Target, an Hsp20-family heat shock protein from Lentisphaera: MKHKVQPLVDIVDSAENFYLYFDLPGVNESDLDVGVEGHVLSVQAKQLIGDPDKPETYREKNYECHYELGETIDVEKIKAKLDQGVLKLDLPKIAKKGPSKIKIDVA

Starting antibody Fv, heavy-chain and light-chain variable domains: VH: QVQLQQSGAELVKPGASVKLSCKASGYDFTEYVMHWVKQRPGQGLEWIGEILVGLVPTNYNQIFEGKATLTVDKSSTTAYLQLSSLTSEDSAVYYCARREEGIGAMAYWGQGTSVTVSS VL: DIVMTQSPSSLTVTAGEKVTMTCKSSQSIISRFNGKDELTWYQQIPGQPPKLLIYWASDRHSGVPDRFTGSGSGTDFTLTISSVQAEDLAVYYCQNSYRGLVTFGVGTKLELK

In silico complex, binder last:
Amino acid sequence: MKHKVQPLVDIVDSAENFYLYFDLPGVNESDLDVGVEGHVLSVQAKQLIGDPDKPETYREKNYECHYELGETIDVEKIKAKLDQGVLKLDLPKIAKKGPSKIKIDVA
Amino acid sequence: QVQLQQSGAELVKPGASVKLSCKASGYDFTEYVMHWVKQRPGQGLEWIGEILVGLVPTNYNQIFEGKATLTVDKSSTTAYLQLSSLTSEDSAVYYCARREEGIGAMAYWGQGTSVTVSS
Amino acid sequence: DIVMTQSPSSLTVTAGEKVTMTCKSSQSIISRFNGKDELTWYQQIPGQPPKLLIYWASDRHSGVPDRFTGSGSGTDFTLTISSVQAEDLAVYYCQNSYRGLVTFGVGTKLELK
Repeated sequence: MKHKVQPLVDIVDSAENFYLYFDLPGVNESDLDVGVEGHVLSVQAKQLIGDPDKPETYREKNYECHYELGETIDVEKIKAKLDQGVLKLDLPKIAKKGPSKIKIDVA
Repeated sequence: QVQLQQSGAELVKPGASVKLSCKASGYDFTEYVMHWVKQRPGQGLEWIGEILVGLVPTNYNQIFEGKATLTVDKSSTTAYLQLSSLTSEDSAVYYCARREEGIGAMAYWGQGTSVTVSS
Repeated sequence: DIVMTQSPSSLTVTAGEKVTMTCKSSQSIISRFNGKDELTWYQQIPGQPPKLLIYWASDRHSGVPDRFTGSGSGTDFTLTISSVQAEDLAVYYCQNSYRGLVTFGVGTKLELK
């Protein structure tokens, strides 16, 4: 890649999930690579800009970013969807099993 | 009870760097977005950026790229704002603010840290 | 970037009066994903950090008195105080958070006679 751009991400949270939204107009599924290795989420995308029928206006923009995911993210259940130039990542939180802290007071 | 405790006032020289801290307590530090906001004396609010523990990189207001760096230390539940190459324009009060779950609004604010850049 | 324009810059009123202030965004700030206006109102009393009043243009945050009302949609938003109290002396800021970028208006200062 000639040079890499870190995309701005819209972060939305809920009780059960974090959602990440990336605006990637001109990115086809074949030009998008989203993967997780360990707890590192990687996003690589080739954004096509301009009119392909007018070569002087046409260029490629390359995105690459790596996110360190915390232990509260269930990496095995991450889902990705590309729809009309928007990449949506669903980052489910690990369901809490109901442990409670037992506080030990020391005089 | 949610508390955000910011570090004390800083008097620094032009060209130096400073690192401000925001100690969070009363909630799970890893589950909420933290924002940083600048306010110059007698002026309005200016968003610096946001960070979520366990989801790096952060979002920045582009005018602070190269000026501000947001980091967190999960073990101490502390967020940091580092400002580099200080000028008099960086003299301001800096707030940390926690985002409310499911709402894109800053519901909890630290008391602010005053930074004075003295030539 | 989205510009948030607040007016008036200041208001001087007597206690008990109704106050209206406006906030206009340079473009629609309705979320593409949940249909909510990404518009927030804050109150800042001198010497204090800002306090959240209204989110999603019209939803009152917990503990905010019901004399504070947010309204509007799309680009035009209004904060109304139905009966101004002495403790309402503050600067009021609107904020957008559309598409993960945060911008504030310059504020409206409320003063009491």

The site centred on the target's stretch from L8 to A15, together with nearby strand residues F18 to D23 and the segment around Y67. It mixed greasy and aromatic side chains, such as I11, F18, L20 and Y21, with the acidic D10, D13 and D23. In the starting design, CDR-H2 lay against I11, F18, L20 and Y67, and CDR-H3 ran alongside D13 to A15. The light-chain loops reached L8, Y21, D23 and V86. Residues are numbered sequentially along each chain, not by an antibody scheme.

All structures and binding effects described here came from computation, not from experiment. Each mutant was compared with the parent, meaning the best design up to that point.

The first mutant combined heavy-chain G54H and L55R, and it was predicted to weaken binding. In the parent, heavy-chain L55 had rested against target I11, L20 and Y67, while the backbones of G54 and L55 hydrogen-bonded to target G70 and E68. The mutant could not be placed reliably on the target, so its contacts were unknown. A charged arginine may have been unwelcome among those hydrophobic side chains, or histidine may have disturbed a turn that relied on glycine. The pair did not separate these possibilities.

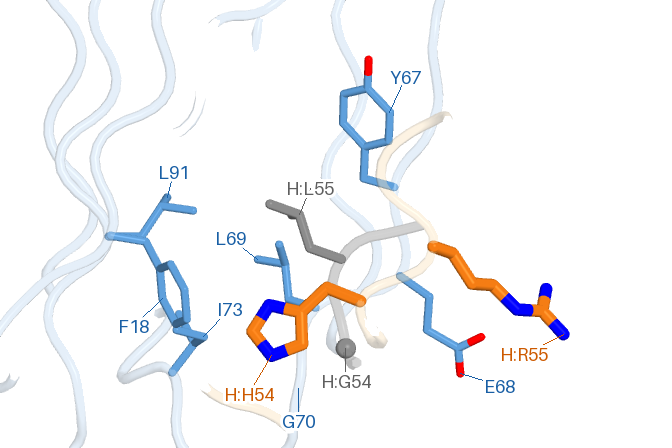
Heavy-chain G54H and L55R near target F18, Y67, E68, L69 and G70, with old side chains in gray, new ones in orange and target residues in blue. Each close-up shows one of several predicted models, with close polar atoms joined by dashes; the text goes by what most predictions agree on, which may be fewer bonds.

Heavy-chain G102D together with light-chain F33H outperformed the parent in silico. Heavy-chain G102 had offered only a backbone hydrogen bond to target D13, whereas aspartate bonded to the D13 backbone and also leaned on S14. Light-chain F33 had touched target Y21 and V86. Histidine instead settled among V12, Y19 and Y21 and hydrogen-bonded to Y21, and neighbouring light-chain R32 came to lie against that tyrosine too. Histidine has a flat ring with polar nitrogens, a plausible match for tyrosines, although this mutant alone could not apportion the credit. Both changes were carried forward.

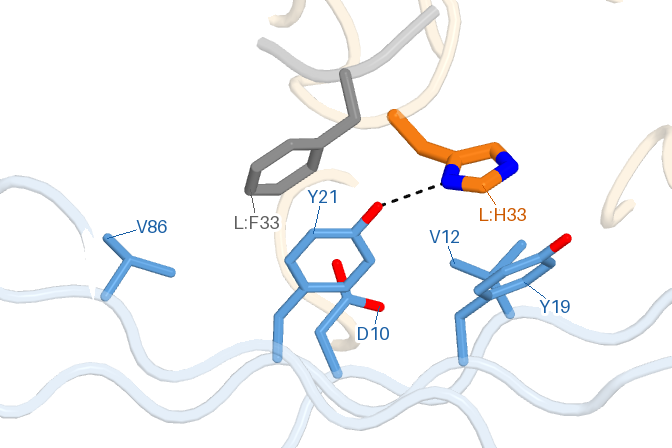
Light-chain F33H beside target D10, V12, Y19, Y21 and V86.

Light-chain H33Y was predicted to weaken binding severely. The histidine's fit against target V12, Y19 and Y21 gave way to a model with no trustworthy binding arrangement. Tyrosine is also aromatic and able to hydrogen-bond, but it is longer and carries its polar group at the far tip. It may simply have been too large for the space. Histidine stayed.

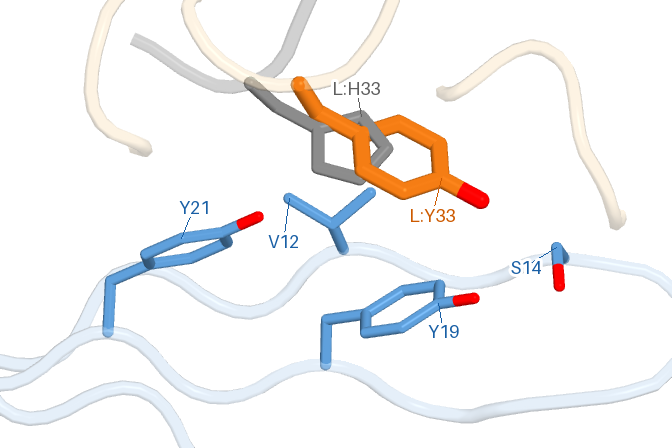
Light-chain H33Y with target V12, S14, Y19 and Y21.

The next mutant, heavy-chain P57Y with light-chain L101E, underperformed in silico. Heavy-chain P57 had touched target Y67, and tyrosine extended that contact to I11. On the other chain, L101 had covered target L8, but glutamate found no lasting partner, as might be expected of a charge facing a leucine. Heavy-chain E31 and L55 picked up target K93 and I73. However, L55 left L20, heavy-chain N59 lost its hydrogen bond to the V9 backbone, and light-chain R32 lost a salt bridge to D10. Either change could have caused the setback, and neither was kept.

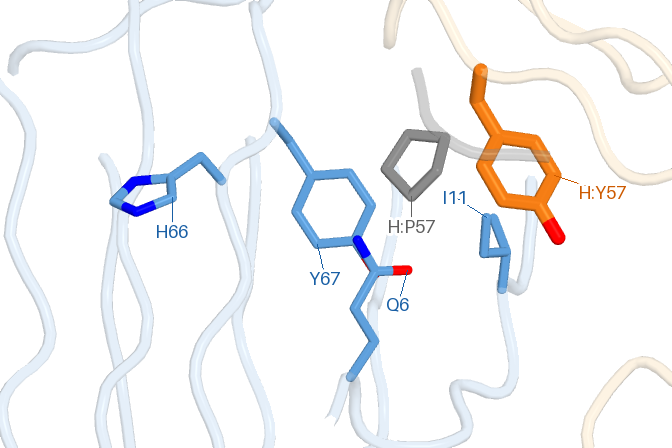
Heavy-chain P57Y among target Q6, I11, H66 and Y67.

On its own, light-chain L101P was also predicted to weaken binding. Like glutamate, proline failed to hold the contact that leucine made with target L8, and no other contacts shifted. Proline is nonpolar, but its side chain folds back onto the backbone and restricts the loop. The result suggested that this position needed a hydrophobic group projecting toward L8.

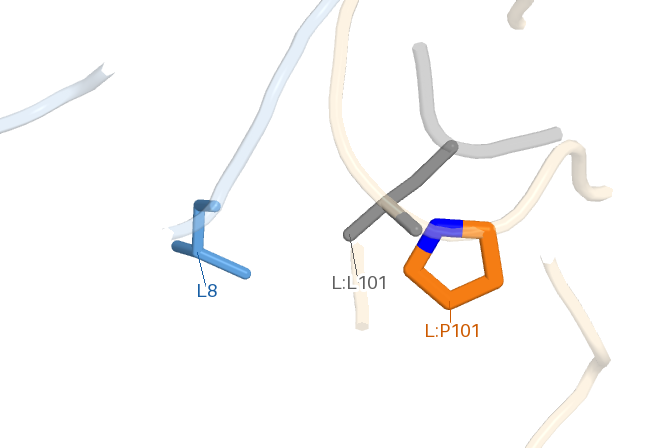
Light-chain L101P opposite target L8.

Heavy-chain E31S left predicted binding about where it was. Although this glutamate had formed a salt bridge with target K96 in the starting design, in the current parent it only grazed D13, F18 and K93. Serine similarly brushed D13 and F18. Elsewhere, heavy-chain L55 gained contact with F18, while V56 lost a backbone hydrogen bond to E68. A side chain so loosely engaged apparently had little to lose by being shortened, and the parent was retained.

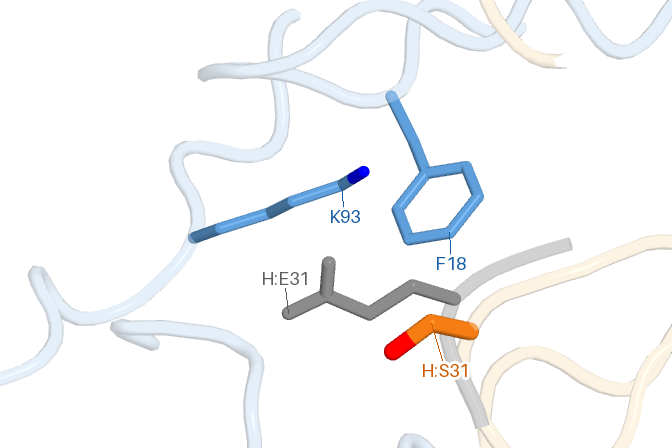
Heavy-chain E31S near target F18 and K93.

Pairing heavy-chain P57S with light-chain G100H gave a mutant that underperformed badly in silico. In the parent, heavy-chain P57 met target Y67, and the backbone of light-chain G100 hydrogen-bonded to D10. No dependable complex emerged for the mutant. Serine offers little nonpolar surface to a tyrosine, and histidine adds a whole ring where glycine had allowed a close approach. Either or both could have been responsible.

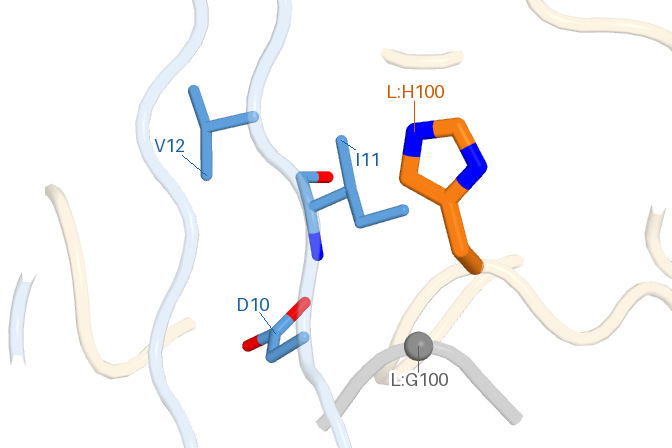
Light-chain G100H alongside target D10, I11 and V12.

Heavy-chain D102E performed on a par with the parent in silico. Glutamate reproduced both the backbone hydrogen bond to target D13 and the contact with S14. A bond between backbones does not directly depend on side-chain length, which may explain why an extra methylene mattered so little. Aspartate remained in place.

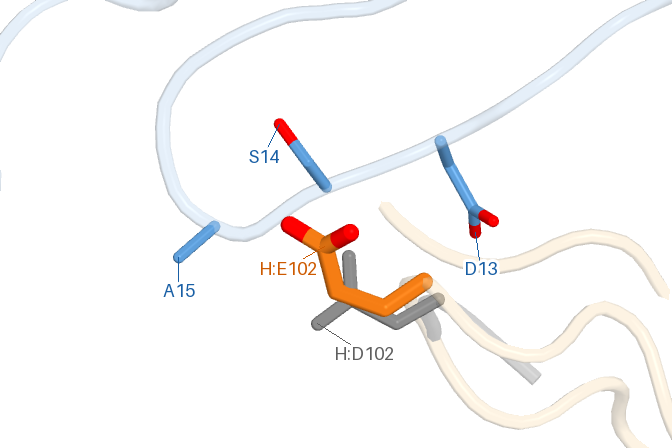
Heavy-chain D102E next to target D13, S14 and A15.

With light-chain R99Y, predicted binding was again essentially unchanged. Arginine had lain against target D23 and formed a salt bridge with it. Tyrosine gave up the charge pair but spread across L8, Y21, D23 and V86, and its backbone hydrogen-bonded to that of V9. Heavy-chain Y32 and V33 gained contacts with D13 and I11, and heavy-chain R99 paired with D10.

Against those gains, light-chain R32 lost its own bridge to D10, heavy-chain N59 released V9, and heavy-chain L55 left L20. The gains and losses seem to have cancelled, a reminder that a broader footprint for one residue need not improve the whole interface. The change was not adopted.

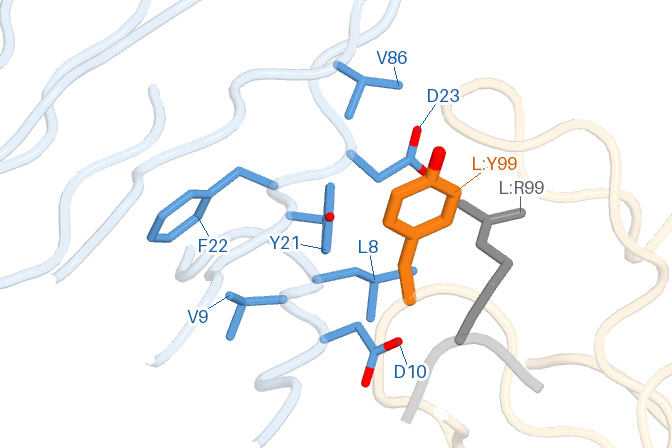
Light-chain R99Y with target L8, V9, D10, Y21, D23 and V86.

Heavy-chain E101L was predicted to strengthen binding. Glutamate had lain over target S14 and A15, and leucine sat against D13 and S14. The change removed a negative charge from beside the acidic D13 and from a loop that already carried heavy-chain D102, while supplying a nonpolar surface. Less repulsion and easier burial were both reasonable explanations. In CDR-H2, heavy-chain V56 traded its backbone bond to target E68 for contact with Y67, and L55 moved off L20. This mutant became the parent.

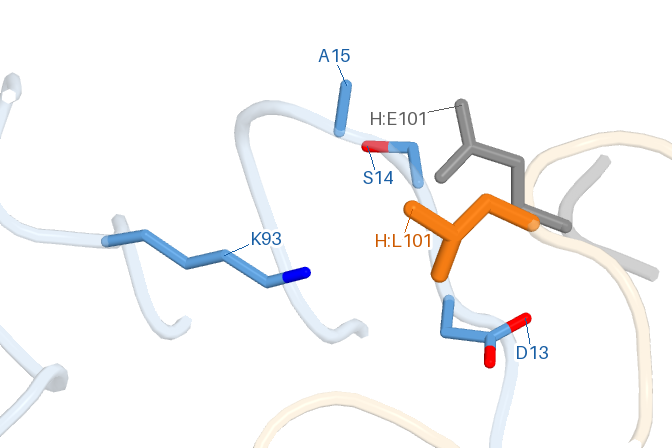
Heavy-chain E101L by target D13, S14, A15 and K93.

Heavy-chain P57I then outperformed that parent in silico. Proline had reached only target Y67, but isoleucine nestled among V9, I11, L20 and Y67. Its branched hydrocarbon side chain appeared well suited to this hydrophobic cluster, including L20, which heavy-chain L55 had vacated. The gain came even though heavy-chain G54 lost its backbone bond to G70, L55 lost L91, and V56 lost Y67. Filling the cluster probably outweighed those contacts, and isoleucine was carried forward.

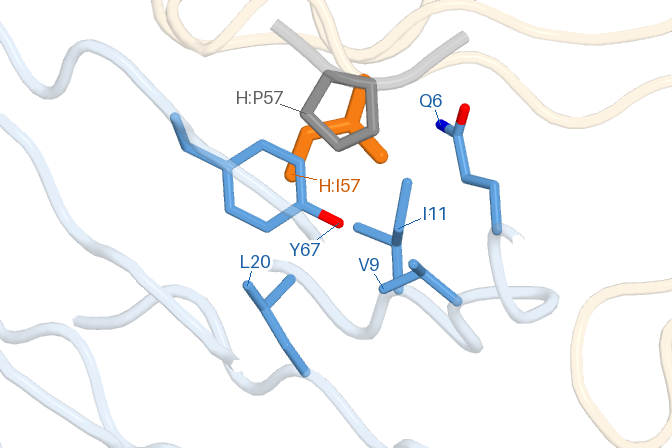
Heavy-chain P57I amid target Q6, V9, I11, L20 and Y67.

Light-chain L101V made no appreciable difference to predicted binding. Valine maintained leucine's contact with target L8, and heavy-chain E31 picked up a salt bridge to K96 without evident benefit. Set beside glutamate and proline, valine supported the idea that a projecting aliphatic group was enough here, even a shorter one. The parent kept its leucine.

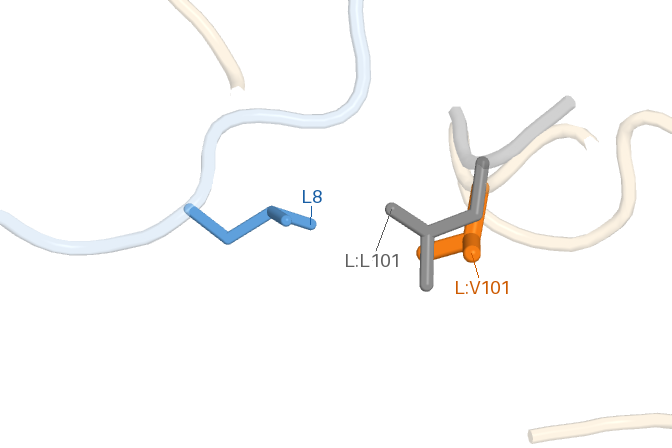
Light-chain L101V facing target L8.

The double mutant heavy-chain I57V and light-chain H33F was predicted to weaken binding sharply. Valine, one carbon smaller than isoleucine, still touched target I11 and Y67 but no longer reached V9 or L20. Phenylalanine retained Y21 while losing V12, Y19 and the hydrogen bond. Light-chain R32 also slipped off Y21, and heavy-chain L101 lost a contact with A15. A salt bridge from heavy-chain E31 to K96 did not compensate. Two conservative-looking changes had thinned separate parts of the interface, and both were discarded.

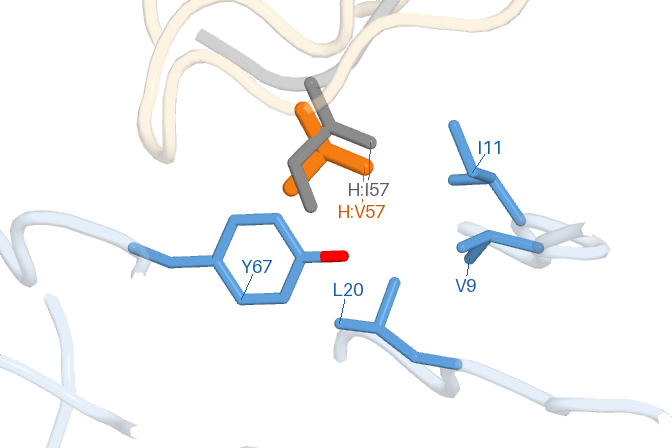
Heavy-chain I57V with target V9, I11, L20 and Y67.

Light-chain H33F alone underperformed in silico, though by less than the double mutant. Phenylalanine touched target D10, V12 and Y21, but it missed Y19 and could not hydrogen-bond to Y21. Light-chain R32 again lost its contact with that tyrosine. This reversion showed that histidine had value of its own, probably by combining a compact ring with a well-placed polar atom. The milder loss also implied that heavy-chain I57V had added to the damage in the pair.

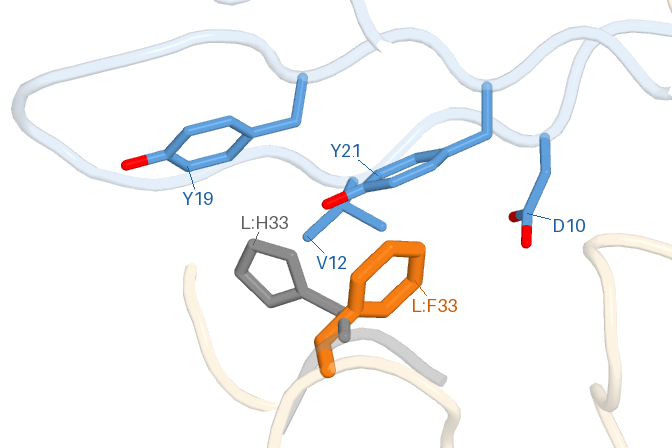
Light-chain H33F near target D10, V12, Y19 and Y21.

For heavy-chain I57G, the prediction was much weaker binding. Glycine abandoned target V9, I11 and L20 and scarcely reached Y67, and a regained contact between heavy-chain L55 and L91 was no substitute. Removing the side chain presumably left the cluster uncovered and may also have loosened the loop. With no accompanying change, this was direct evidence for the importance of position 57, and isoleucine stayed.

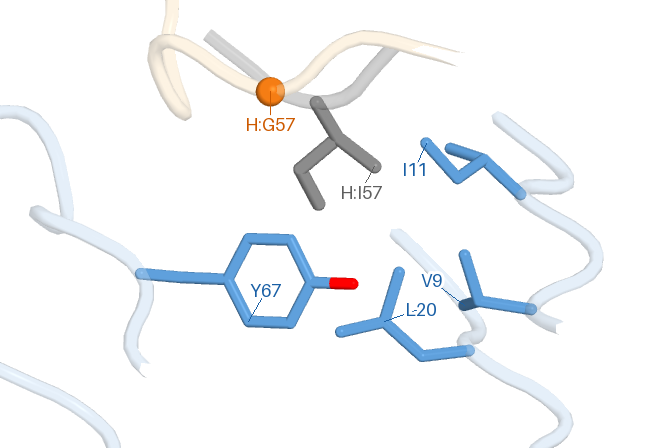
Heavy-chain I57G opposite target V9, I11, L20 and Y67.

Light-chain G100N underperformed the parent in silico. Glycine's backbone hydrogen bond to target D10 disappeared, and asparagine made only glancing contact with D10 and I11. Farther away, heavy-chain D28 lost a salt bridge to K96, for reasons the contacts did not explain. As with the earlier histidine, a side chain here may have kept the loop from approaching the target strand. Glycine was retained.

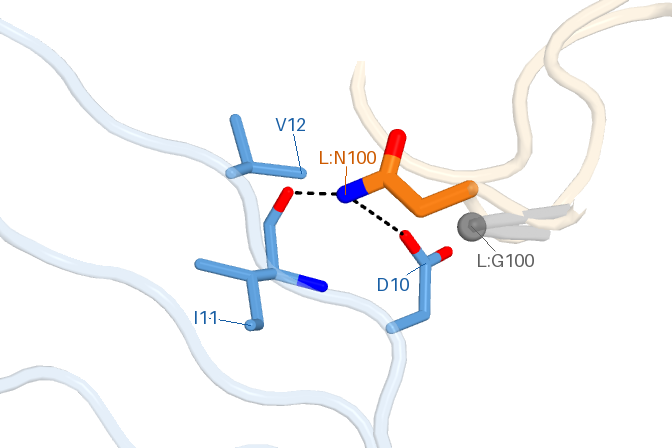
Light-chain G100N beside target D10, I11 and V12.

The best design overall was therefore the parent established by heavy-chain P57I. It carried heavy-chain P57I, E101L and G102D with light-chain F33H. It far outperformed the starting design in silico, and its interface was modelled with confidence.

Final design: VH: QVQLQQSGAELVKPGASVKLSCKASGYDFTEYVMHWVKQRPGQGLEWIGEILVGLVITNYNQIFEGKATLTVDKSSTTAYLQLSSLTSEDSAVYYCARRELDIGAMAYWGQGTSVTVSS VL: DIVMTQSPSSLTVTAGEKVTMTCKSSQSIISRHNGKDELTWYQQIPGQPPKLLIYWASDRHSGVPDRFTGSGSGTDFTLTISSVQAEDLAVYYCQNSYRGLVTFGVGTKLELK

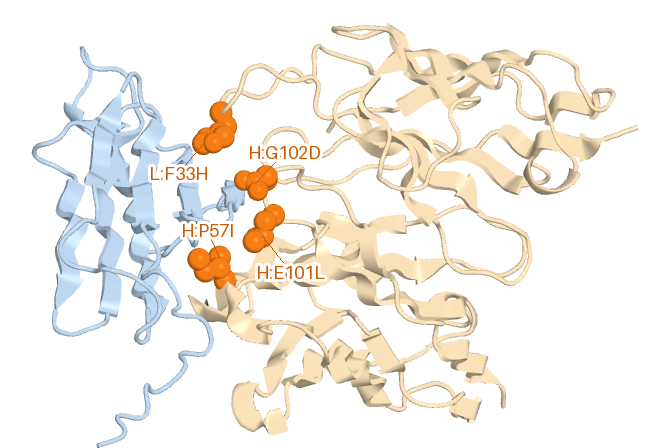
The whole final complex, with the target in pale blue, the binder in pale orange and side chains that differ from the start as orange spheres.

For this target, the predictions favored a branched hydrophobic side chain at heavy-chain 57, long enough to span target V9, I11, L20 and Y67. Isoleucine did best, with heavy-chain L52 and L55 covering F18 nearby. At light-chain 33, they favored histidine against V12, Y19 and Y21, over both phenylalanine and tyrosine. Leucine was preferred to glutamate at heavy-chain 101, beside target D13. Aspartate and glutamate served equally at heavy-chain 102, although their advantage over glycine was never isolated.

The favored design also kept hydrogen bonds along the target's V9 to D13 stretch, from heavy-chain N59, R99 and D102 and light-chain G100. Light-chain R32 paired with target D10 and D23, and leucine or valine at light-chain 101 covered L8. Heavy-chain 31 tolerated serine and light-chain 99 tolerated tyrosine, without gain. The predictions argued against shrinking heavy-chain 57, enlarging light-chain 33, adding a side chain at light-chain 100 or placing proline at light-chain 101. They also cautioned against charged residues facing the hydrophobic patches, at heavy-chain 55 and light-chain 101, though that evidence came only from paired changes.